Engineer: Which surface of the target does the binder cover?

Analyst: The target is a bacterial DUF402 domain-containing protein, and the binder lies across aromatic-rich strands, their neighboring loops and a helical stretch bearing charged side chains. All structures and binding effects here are computed, with no experimental test behind them.

Engineer: The target sequence is: MRWESGEIVPWREVWGGRAWLVMPVRVVEDRPDLLAVYLSSQTQLGFPAGSWPWPGGHPWNRGSDTRWRGHGVLSLHRPGGRHAIWVFWFGEKREFRGWYVNLAEPIRRTARGFDTCDQELDVWIRPDGSWELKDDELLDGWVERGRWTAEEVRAIRAEGARVVADVEAGRQWWSDEWAEWTPDPSWTGVDLPPGWDDAP

The starting minibinder, 79 residues long, is: MIFLIFEFYARELEAQLDEEYIIDLGKNFIRYGEGLKEYKKKHKDDKDDIDLRELFYKKWKKYSERFLKIYEKYLEEKK

Folding the sequences together gives this model.
Amino acid sequence: MRWESGEIVPWREVWGGRAWLVMPVRVVEDRPDLLAVYLSSQTQLGFPAGSWPWPGGHPWNRGSDTRWRGHGVLSLHRPGGRHAIWVFWFGEKREFRGWYVNLAEPIRRTARGFDTCDQELDVWIRPDGSWELKDDELLDGWVERGRWTAEEVRAIRAEGARVVADVEAGRQWWSDEWAEWTPDPSWTGVDLPPGWDDAP
Amino acid sequence: MIFLIFEFYARELEAQLDEEYIIDLGKNFIRYGEGLKEYKKKHKDDKDDIDLRELFYKKWKKYSERFLKIYEKYLEEKK
Repeated sequence: MRWESGEIVPWREVWGGRAWLVMPVRVVEDRPDLLAVYLSSQTQLGFPAGSWPWPGGHPWNRGSDTRWRGHGVLSLHRPGGRHAIWVFWFGEKREFRGWYVNLAEPIRRTARGFDTCDQELDVWIRPDGSWELKDDELLDGWVERGRWTAEEVRAIRAEGARVVADVEAGRQWWSDEWAEWTPDPSWTGVDLPPGWDDAP
Repeated sequence: MIFLIFEFYARELEAQLDEEYIIDLGKNFIRYGEGLKEYKKKHKDDKDDIDLRELFYKKWKKYSERFLKIYEKYLEEKK
């Protein structure tokens, strides 16, 4: 199954058989070795009712306005990969500010889009090559809560460390050219389609 | 990634201040804090996630304080 450039597909974050976040994203490239998708600025994010089992509600859910603000986000996925690379741009000049390594389950293609699940740990890699871990301190709490076993958390941390080691050794798998990529000007924000919150 | 929105929106505002965006982010911080408070009340007898709840609260507080610094900068630039 291959999607065409510009096609809109649902990216779903799934836990316990239920989606807790739905993002209609645009396909940038769909090749045997790479899926690149783009969350357009002002795209409506979906938060299925009753699906979020953790404290405080989903922090991205602003209530009546769930649209993604700021520049859109490019996400790069390898088949079977245990992380994605998110590319962010900031400010009026759309300045590239680094790579966001999102530790996550390998993507699973569905009839309409793809499913994954965030694994909490992230690595922010700045343009100068410096990096920092994000949310590493939450992982032991997730073991206590029963989300993951200690062995699974060790694997998540090992994946993050592997990516950092590869980058420091000059073995970054994604192209630096993505830092200068720009979306098609016609790619405006996407509304959630009818039935977006239906079960699989 | 769940706290990403607070980190990246703060960086976006540090790069380009926008009043509507500042107001929206402030409302989100308030709503999320209220959500954490309501969660604590609803689950006061549930001991399985006490450490995680406190970590969530600490992260919310840290990002709220960063947001307040951005807001103070916005107010100064309006002078």

That is our baseline until a design beats it. Does Glu20→Tyr/Arg31→Pro weaken or strengthen binding?

Analyst: It greatly weakens predicted binding. In the baseline's second helix, Glu20 forms a salt bridge with target Arg69, and Arg31 rests against target Arg62 and Gly63. The variant has no reliable placement. Losing the charge pair or disrupting the helix with proline could each be responsible.

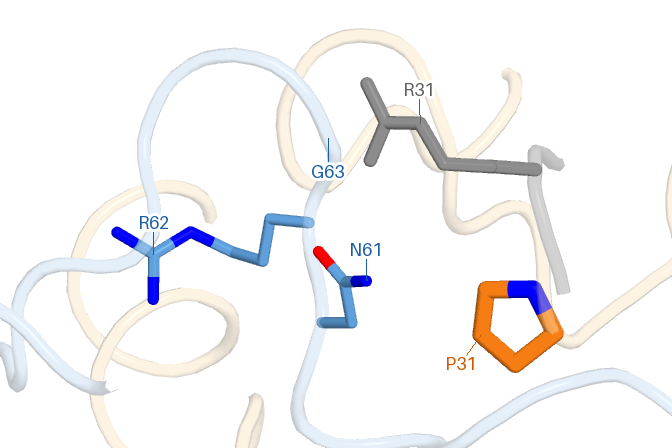
Arg31→Pro is overlaid on the baseline pose, old side chain gray and new orange, with target Asn61, Arg62 and Gly63 in blue. Each close-up shows one of several predicted models, with close polar atoms joined by dashes; the description keeps to bonds found in a majority of the models.

Engineer: How would you categorise Phe3→Asp/Leu52→Tyr?

Analyst: As strongly affinity-reducing in the prediction. Binder Phe3 normally touches target Leu138, while Leu52, in the third helix, nestles against target Gly141, Trp142 and Arg145. No dependable complex emerges, but a charge beside leucine and a bulky ring against the target helix are both plausible liabilities.

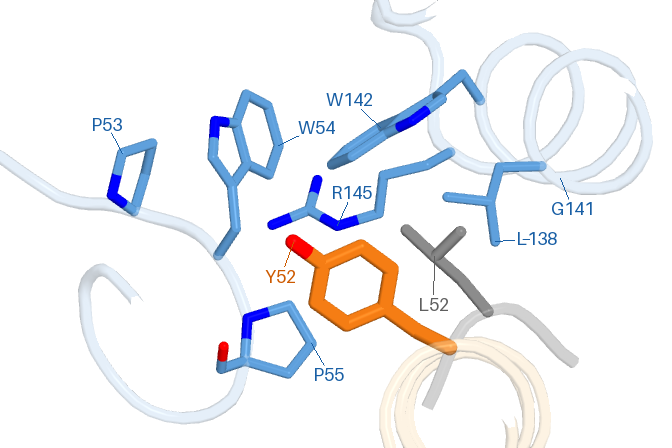
Leu52→Tyr is overlaid on the baseline pose near target Gly141, Trp142 and Arg145.

Engineer: Does Phe3→Ile/Glu7→Ile bind more tightly than the baseline?

Analyst: No, modelled binding is far weaker, and the pose is uncertain. Isoleucine cannot reproduce binder Glu7's salt bridge to target Lys134, and the ring against target Leu138 goes too. Either loss might matter.

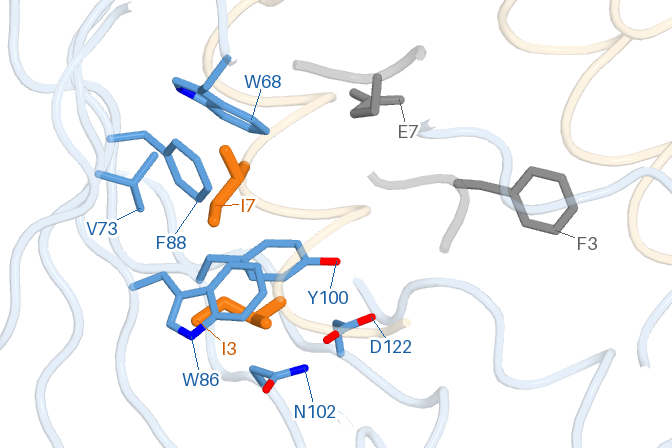
Phe3→Ile/Glu7→Ile is overlaid on the baseline pose, with target Trp86, Phe88 and Tyr100.

Engineer: Does Ile5→His/Glu12→Leu weaken or strengthen binding?

Analyst: It is predicted to weaken it sharply. In the baseline's first helix, Ile5 sits against target Pro59 and Trp60, while Glu12 touches target Phe90 and hydrogen-bonds to the Gly91 backbone. Histidine brings polarity to a hydrophobic contact, and leucine's side chain cannot hydrogen-bond, though without a settled pose these are only possible causes.

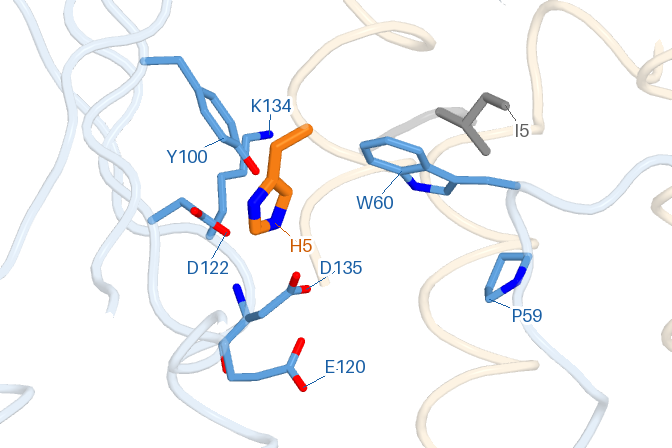
Ile5→His is overlaid on the baseline pose, with target Pro59 and Trp60.

Engineer: Which category fits Ile5→Ser/Lys59→Arg?

Analyst: Affinity-reducing, by a large computed margin, with no trustworthy pose. Serine probably covers target Pro59 and Trp60 poorly. Binder Lys59, in the third helix, pairs with target Asp135 and Glu137; arginine keeps the charge but changes its shape, so it may contribute.

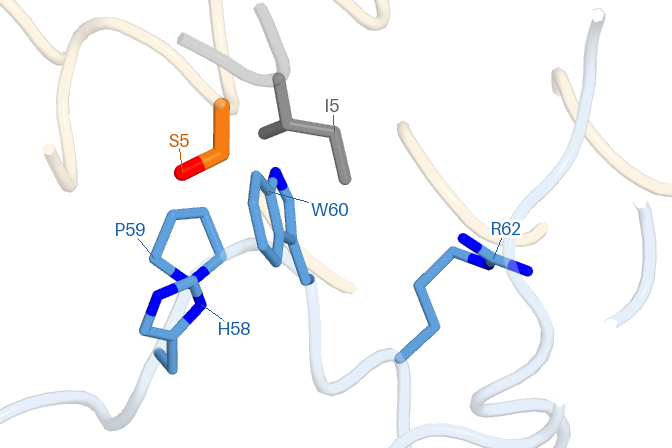
Ile5→Ser is shown with target His58, Pro59, Trp60 and Arg62.

Engineer: Is Met1→Asn/Ile2→Ser a tighter binder?

Analyst: No, it is expected to be much weaker. Binder Met1 occupies a pocket lined by target Trp20, Trp60 and Trp86, and binder Ile2 meets target Trp52 and Pro59. Small polar replacements presumably suit those rings badly, although the variant cannot be placed with confidence.

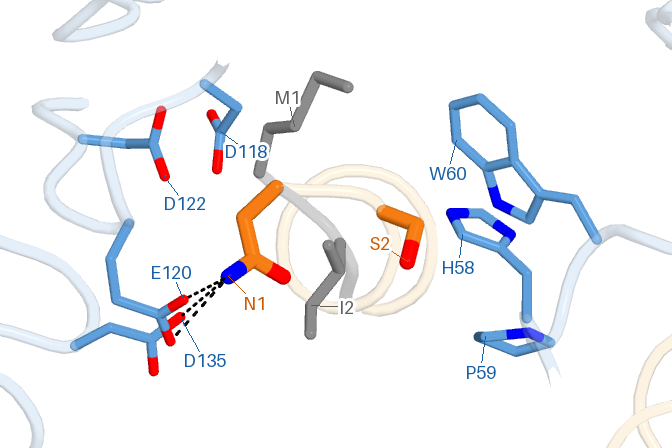
Met1→Asn/Ile2→Ser is shown with target Pro59, Trp60, Asp118 and Glu120.

Engineer: Does Arg11→Lys alone weaken or strengthen binding?

Analyst: It weakens predicted binding severely, leaving no clear binding mode. In the first helix, Arg11 lies against target Phe90 and Trp124. Lysine keeps the charge, which suggests that arginine's reach or flat guanidinium group is what suits these rings.

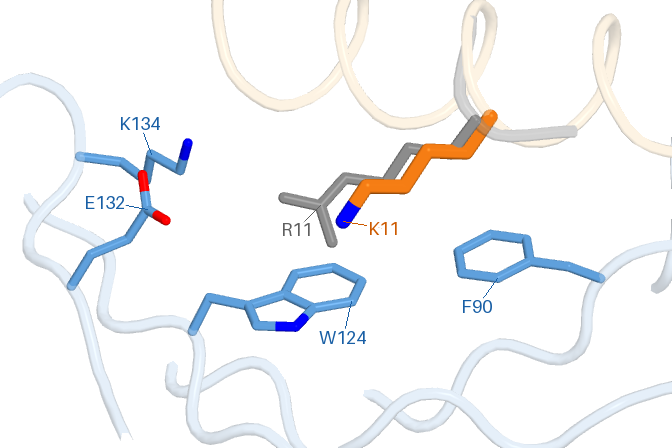
Arg11→Lys is shown with target Phe90, Trp124, Glu132 and Lys134.

Engineer: How do you classify Phe8→Trp/Gln16→Tyr?

Analyst: As affinity-reducing in the model. Trp8, in the first helix, retains target Phe88 and Phe90 and adds Trp124, while the binder's loop residue 16 still touches target Gly91. However, binder Phe3, Ile5 and Arg11 lose contact with target Leu138, Pro59 and Phe90, respectively. The added bulk may shift the helix.

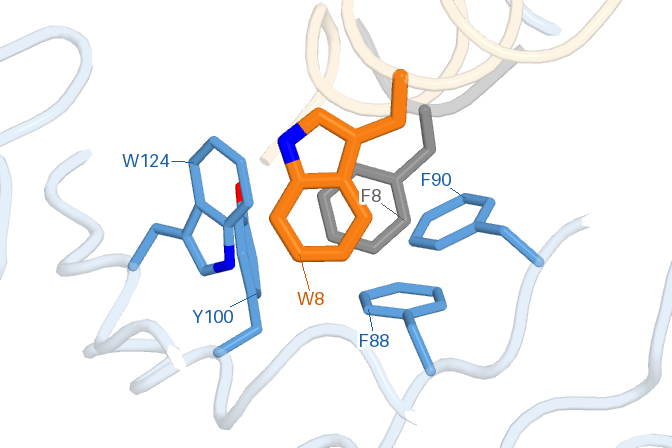
Phe8→Trp is shown with target Phe88, Phe90, Tyr100 and Trp124.

Engineer: Does Met1→Phe/Phe8→Ile bind more tightly?

Analyst: Yes, it is predicted to, and it becomes the baseline. Phe1 sets a ring among target Trp20, Trp60 and Trp86, with its backbone hydrogen-bonded to target Glu120, Asp122 and Asp135. Ile8 keeps target Phe88 and Phe90 and also reaches Trp68 and Trp124. Both may fit their aromatic surroundings better, but their contributions cannot be separated.

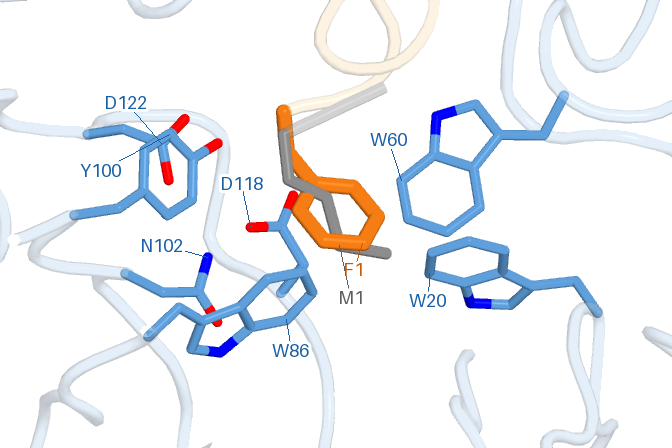
Met1→Phe is shown with target Trp20, Trp60, Trp86 and Asp118.

Engineer: Does Asp49→Glu weaken or strengthen binding?

Analyst: It weakens modelled binding considerably. Asp49, in the loop before the third helix, forms a salt bridge with target Arg145, whereas Glu49 only grazes that arginine and target Trp54. In this setting, the longer side chain seems to position its charge poorly.

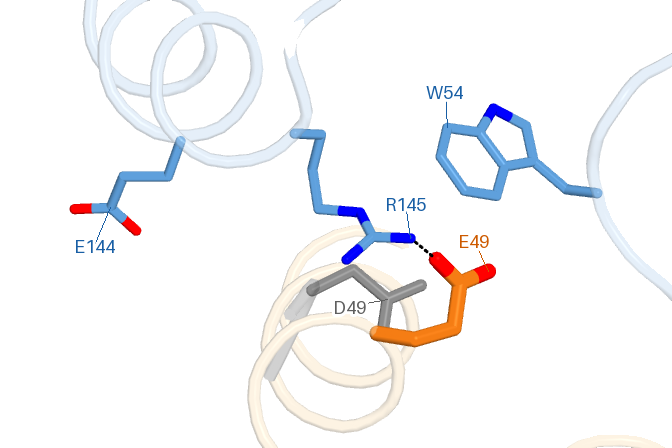
Asp49→Glu is shown with target Trp54, Glu144 and Arg145.

Engineer: How would you categorise Asp49→Glu/Asp51→Lys?

Analyst: As affinity-enhancing in the prediction, and both edits carry forward. Binder Asp51, in the third helix, sits close to the similarly charged target Glu144. Lys51 instead lies along target Asp140, Gly141 and Glu144, with a backbone hydrogen bond to the last, and Glu49 now pairs with target Arg145. Since Asp49→Glu alone does badly, the lysine makes the difference, probably by replacing repulsion with attraction.

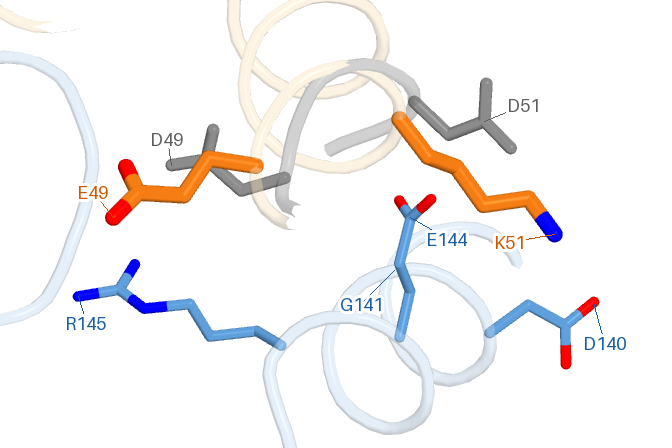
Asp49→Glu/Asp51→Lys is shown with target Asp140, Gly141, Glu144 and Arg145.

Engineer: Does Phe1→Trp bind more tightly than this baseline?

Analyst: No, computed binding is far weaker. Trp1 stays in the pocket and reaches target Glu13 and Leu21, but binder Leu4 and Ile5 lose target Trp60 and Pro59, respectively, and binder Glu12 loses its bond to target Gly91. The larger ring may push the first helix out of place.

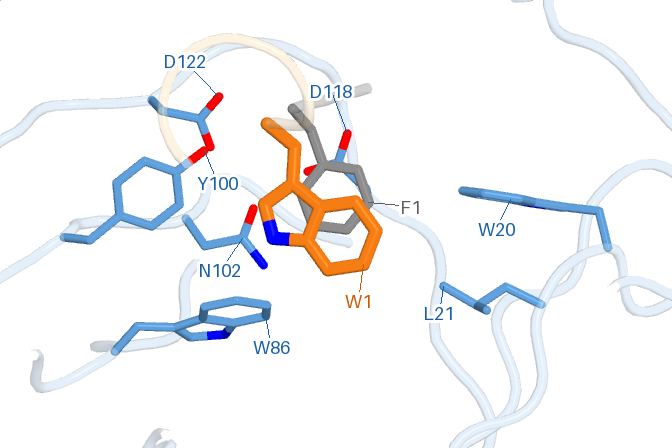
Phe1→Trp is shown with target Trp20, Leu21, Trp86 and Asn102.

Engineer: Does Ile5→Asn/Tyr39→Phe weaken or strengthen binding?

Analyst: It greatly weakens expected binding. Binder Ile5 spans target Pro59, Trp60 and Trp68, but polar Asn5 retains only Trp60. In the second helix, Tyr39 touches target Pro55, while Phe39 makes no lasting contact. Reduced packing at either site could explain the result.

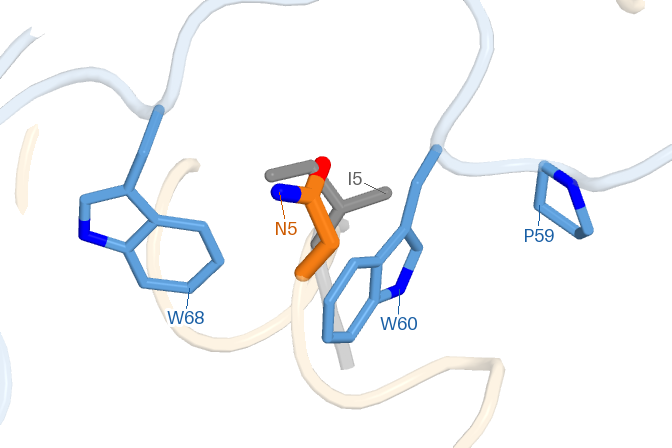
Ile5→Asn is shown with target Pro59, Trp60 and Trp68.

Engineer: Where does Tyr21→Leu fall?

Analyst: It is predicted to be affinity-enhancing, and joins the baseline. This second-helix residue still leans on target Arg69 but gives up its packing and hydrogen bond with target Gly70. Meanwhile, binder Tyr9 gains a hydrogen bond to the Arg69 backbone. Leucine may let that loop settle differently, though the contacts do not fully explain the gain.

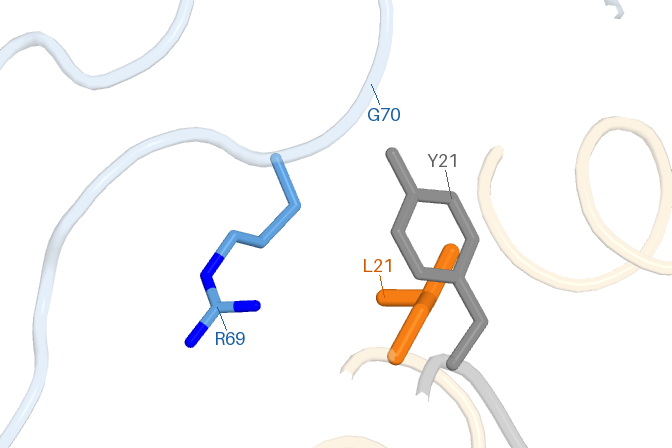
Tyr21→Leu is shown with target Arg69 and Gly70.

Engineer: Does Leu36→His bind more tightly?

Analyst: No, predicted binding is essentially unchanged, so leucine stays. Leu36, in the second helix, rests on target Pro55 and Gly56, which histidine merely brushes. That contact appears to tolerate some loosening.

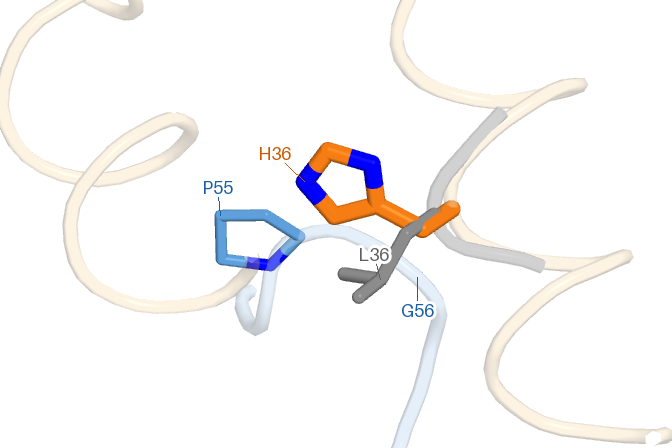
Leu36→His is shown with target Pro55 and Gly56.

Engineer: Does Arg11→Lys/Gly35→Asn weaken or strengthen binding?

Analyst: It weakens it sharply in the model. Lys11 still meets target Phe90 and Trp124, and second-helix Asn35, like the glycine, only skims the loop around target Gly56. Farther away, binder Phe1 loses its backbone bonds to target Asp122 and Asp135. The earlier Arg11→Lys result makes lysine the likelier cause, without clearing asparagine.

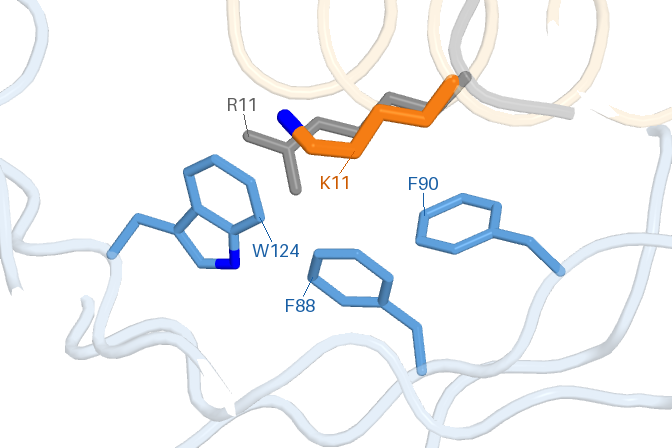
Arg11→Lys is shown with target Phe88, Phe90 and Trp124.

Engineer: Which design is best overall?

Analyst: The one carrying Met1→Phe/Phe8→Ile/Tyr21→Leu/Asp49→Glu/Asp51→Lys, predicted to bind far better than the start, with a confidently modelled interface. Its sequence is: FIFLIFEIYARELEAQLDEELIIDLGKNFIRYGEGLKEYKKKHKDDKDEIKLRELFYKKWKKYSERFLKIYEKYLEEKK

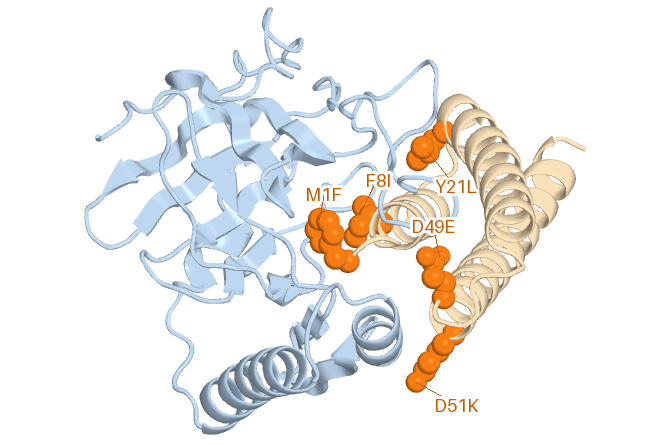
The final complex shows the target in pale blue and the binder in pale orange, with side chains changed from the start as orange spheres.

Engineer: What does this target want from a binder?

Analyst: The predictions favor a hydrophobic N-terminal segment fitted to the target's aromatic surface: Phe1 in the tryptophan-lined pocket, supported by Ile2, Phe3, Leu4, Ile5 and a compact Ile8, with Arg11 against target Phe90 and Trp124. Leucine suits binder position 21, and binder Leu52 and Phe56 cover the area around target Trp142.

Around that core, they favor complementary charges: acids at binder positions 7, 24 and 49 for target Lys134, Arg69 and Arg145, and lysines at 51 and 59 beside the target's acidic residues.

They disfavor tryptophan at binder position 1, lysine at 11, and Glu49 without Lys51. Polar replacements at 1, 2, 3 and 5, and proline in the second helix, also look worth avoiding, though that evidence comes only from paired edits.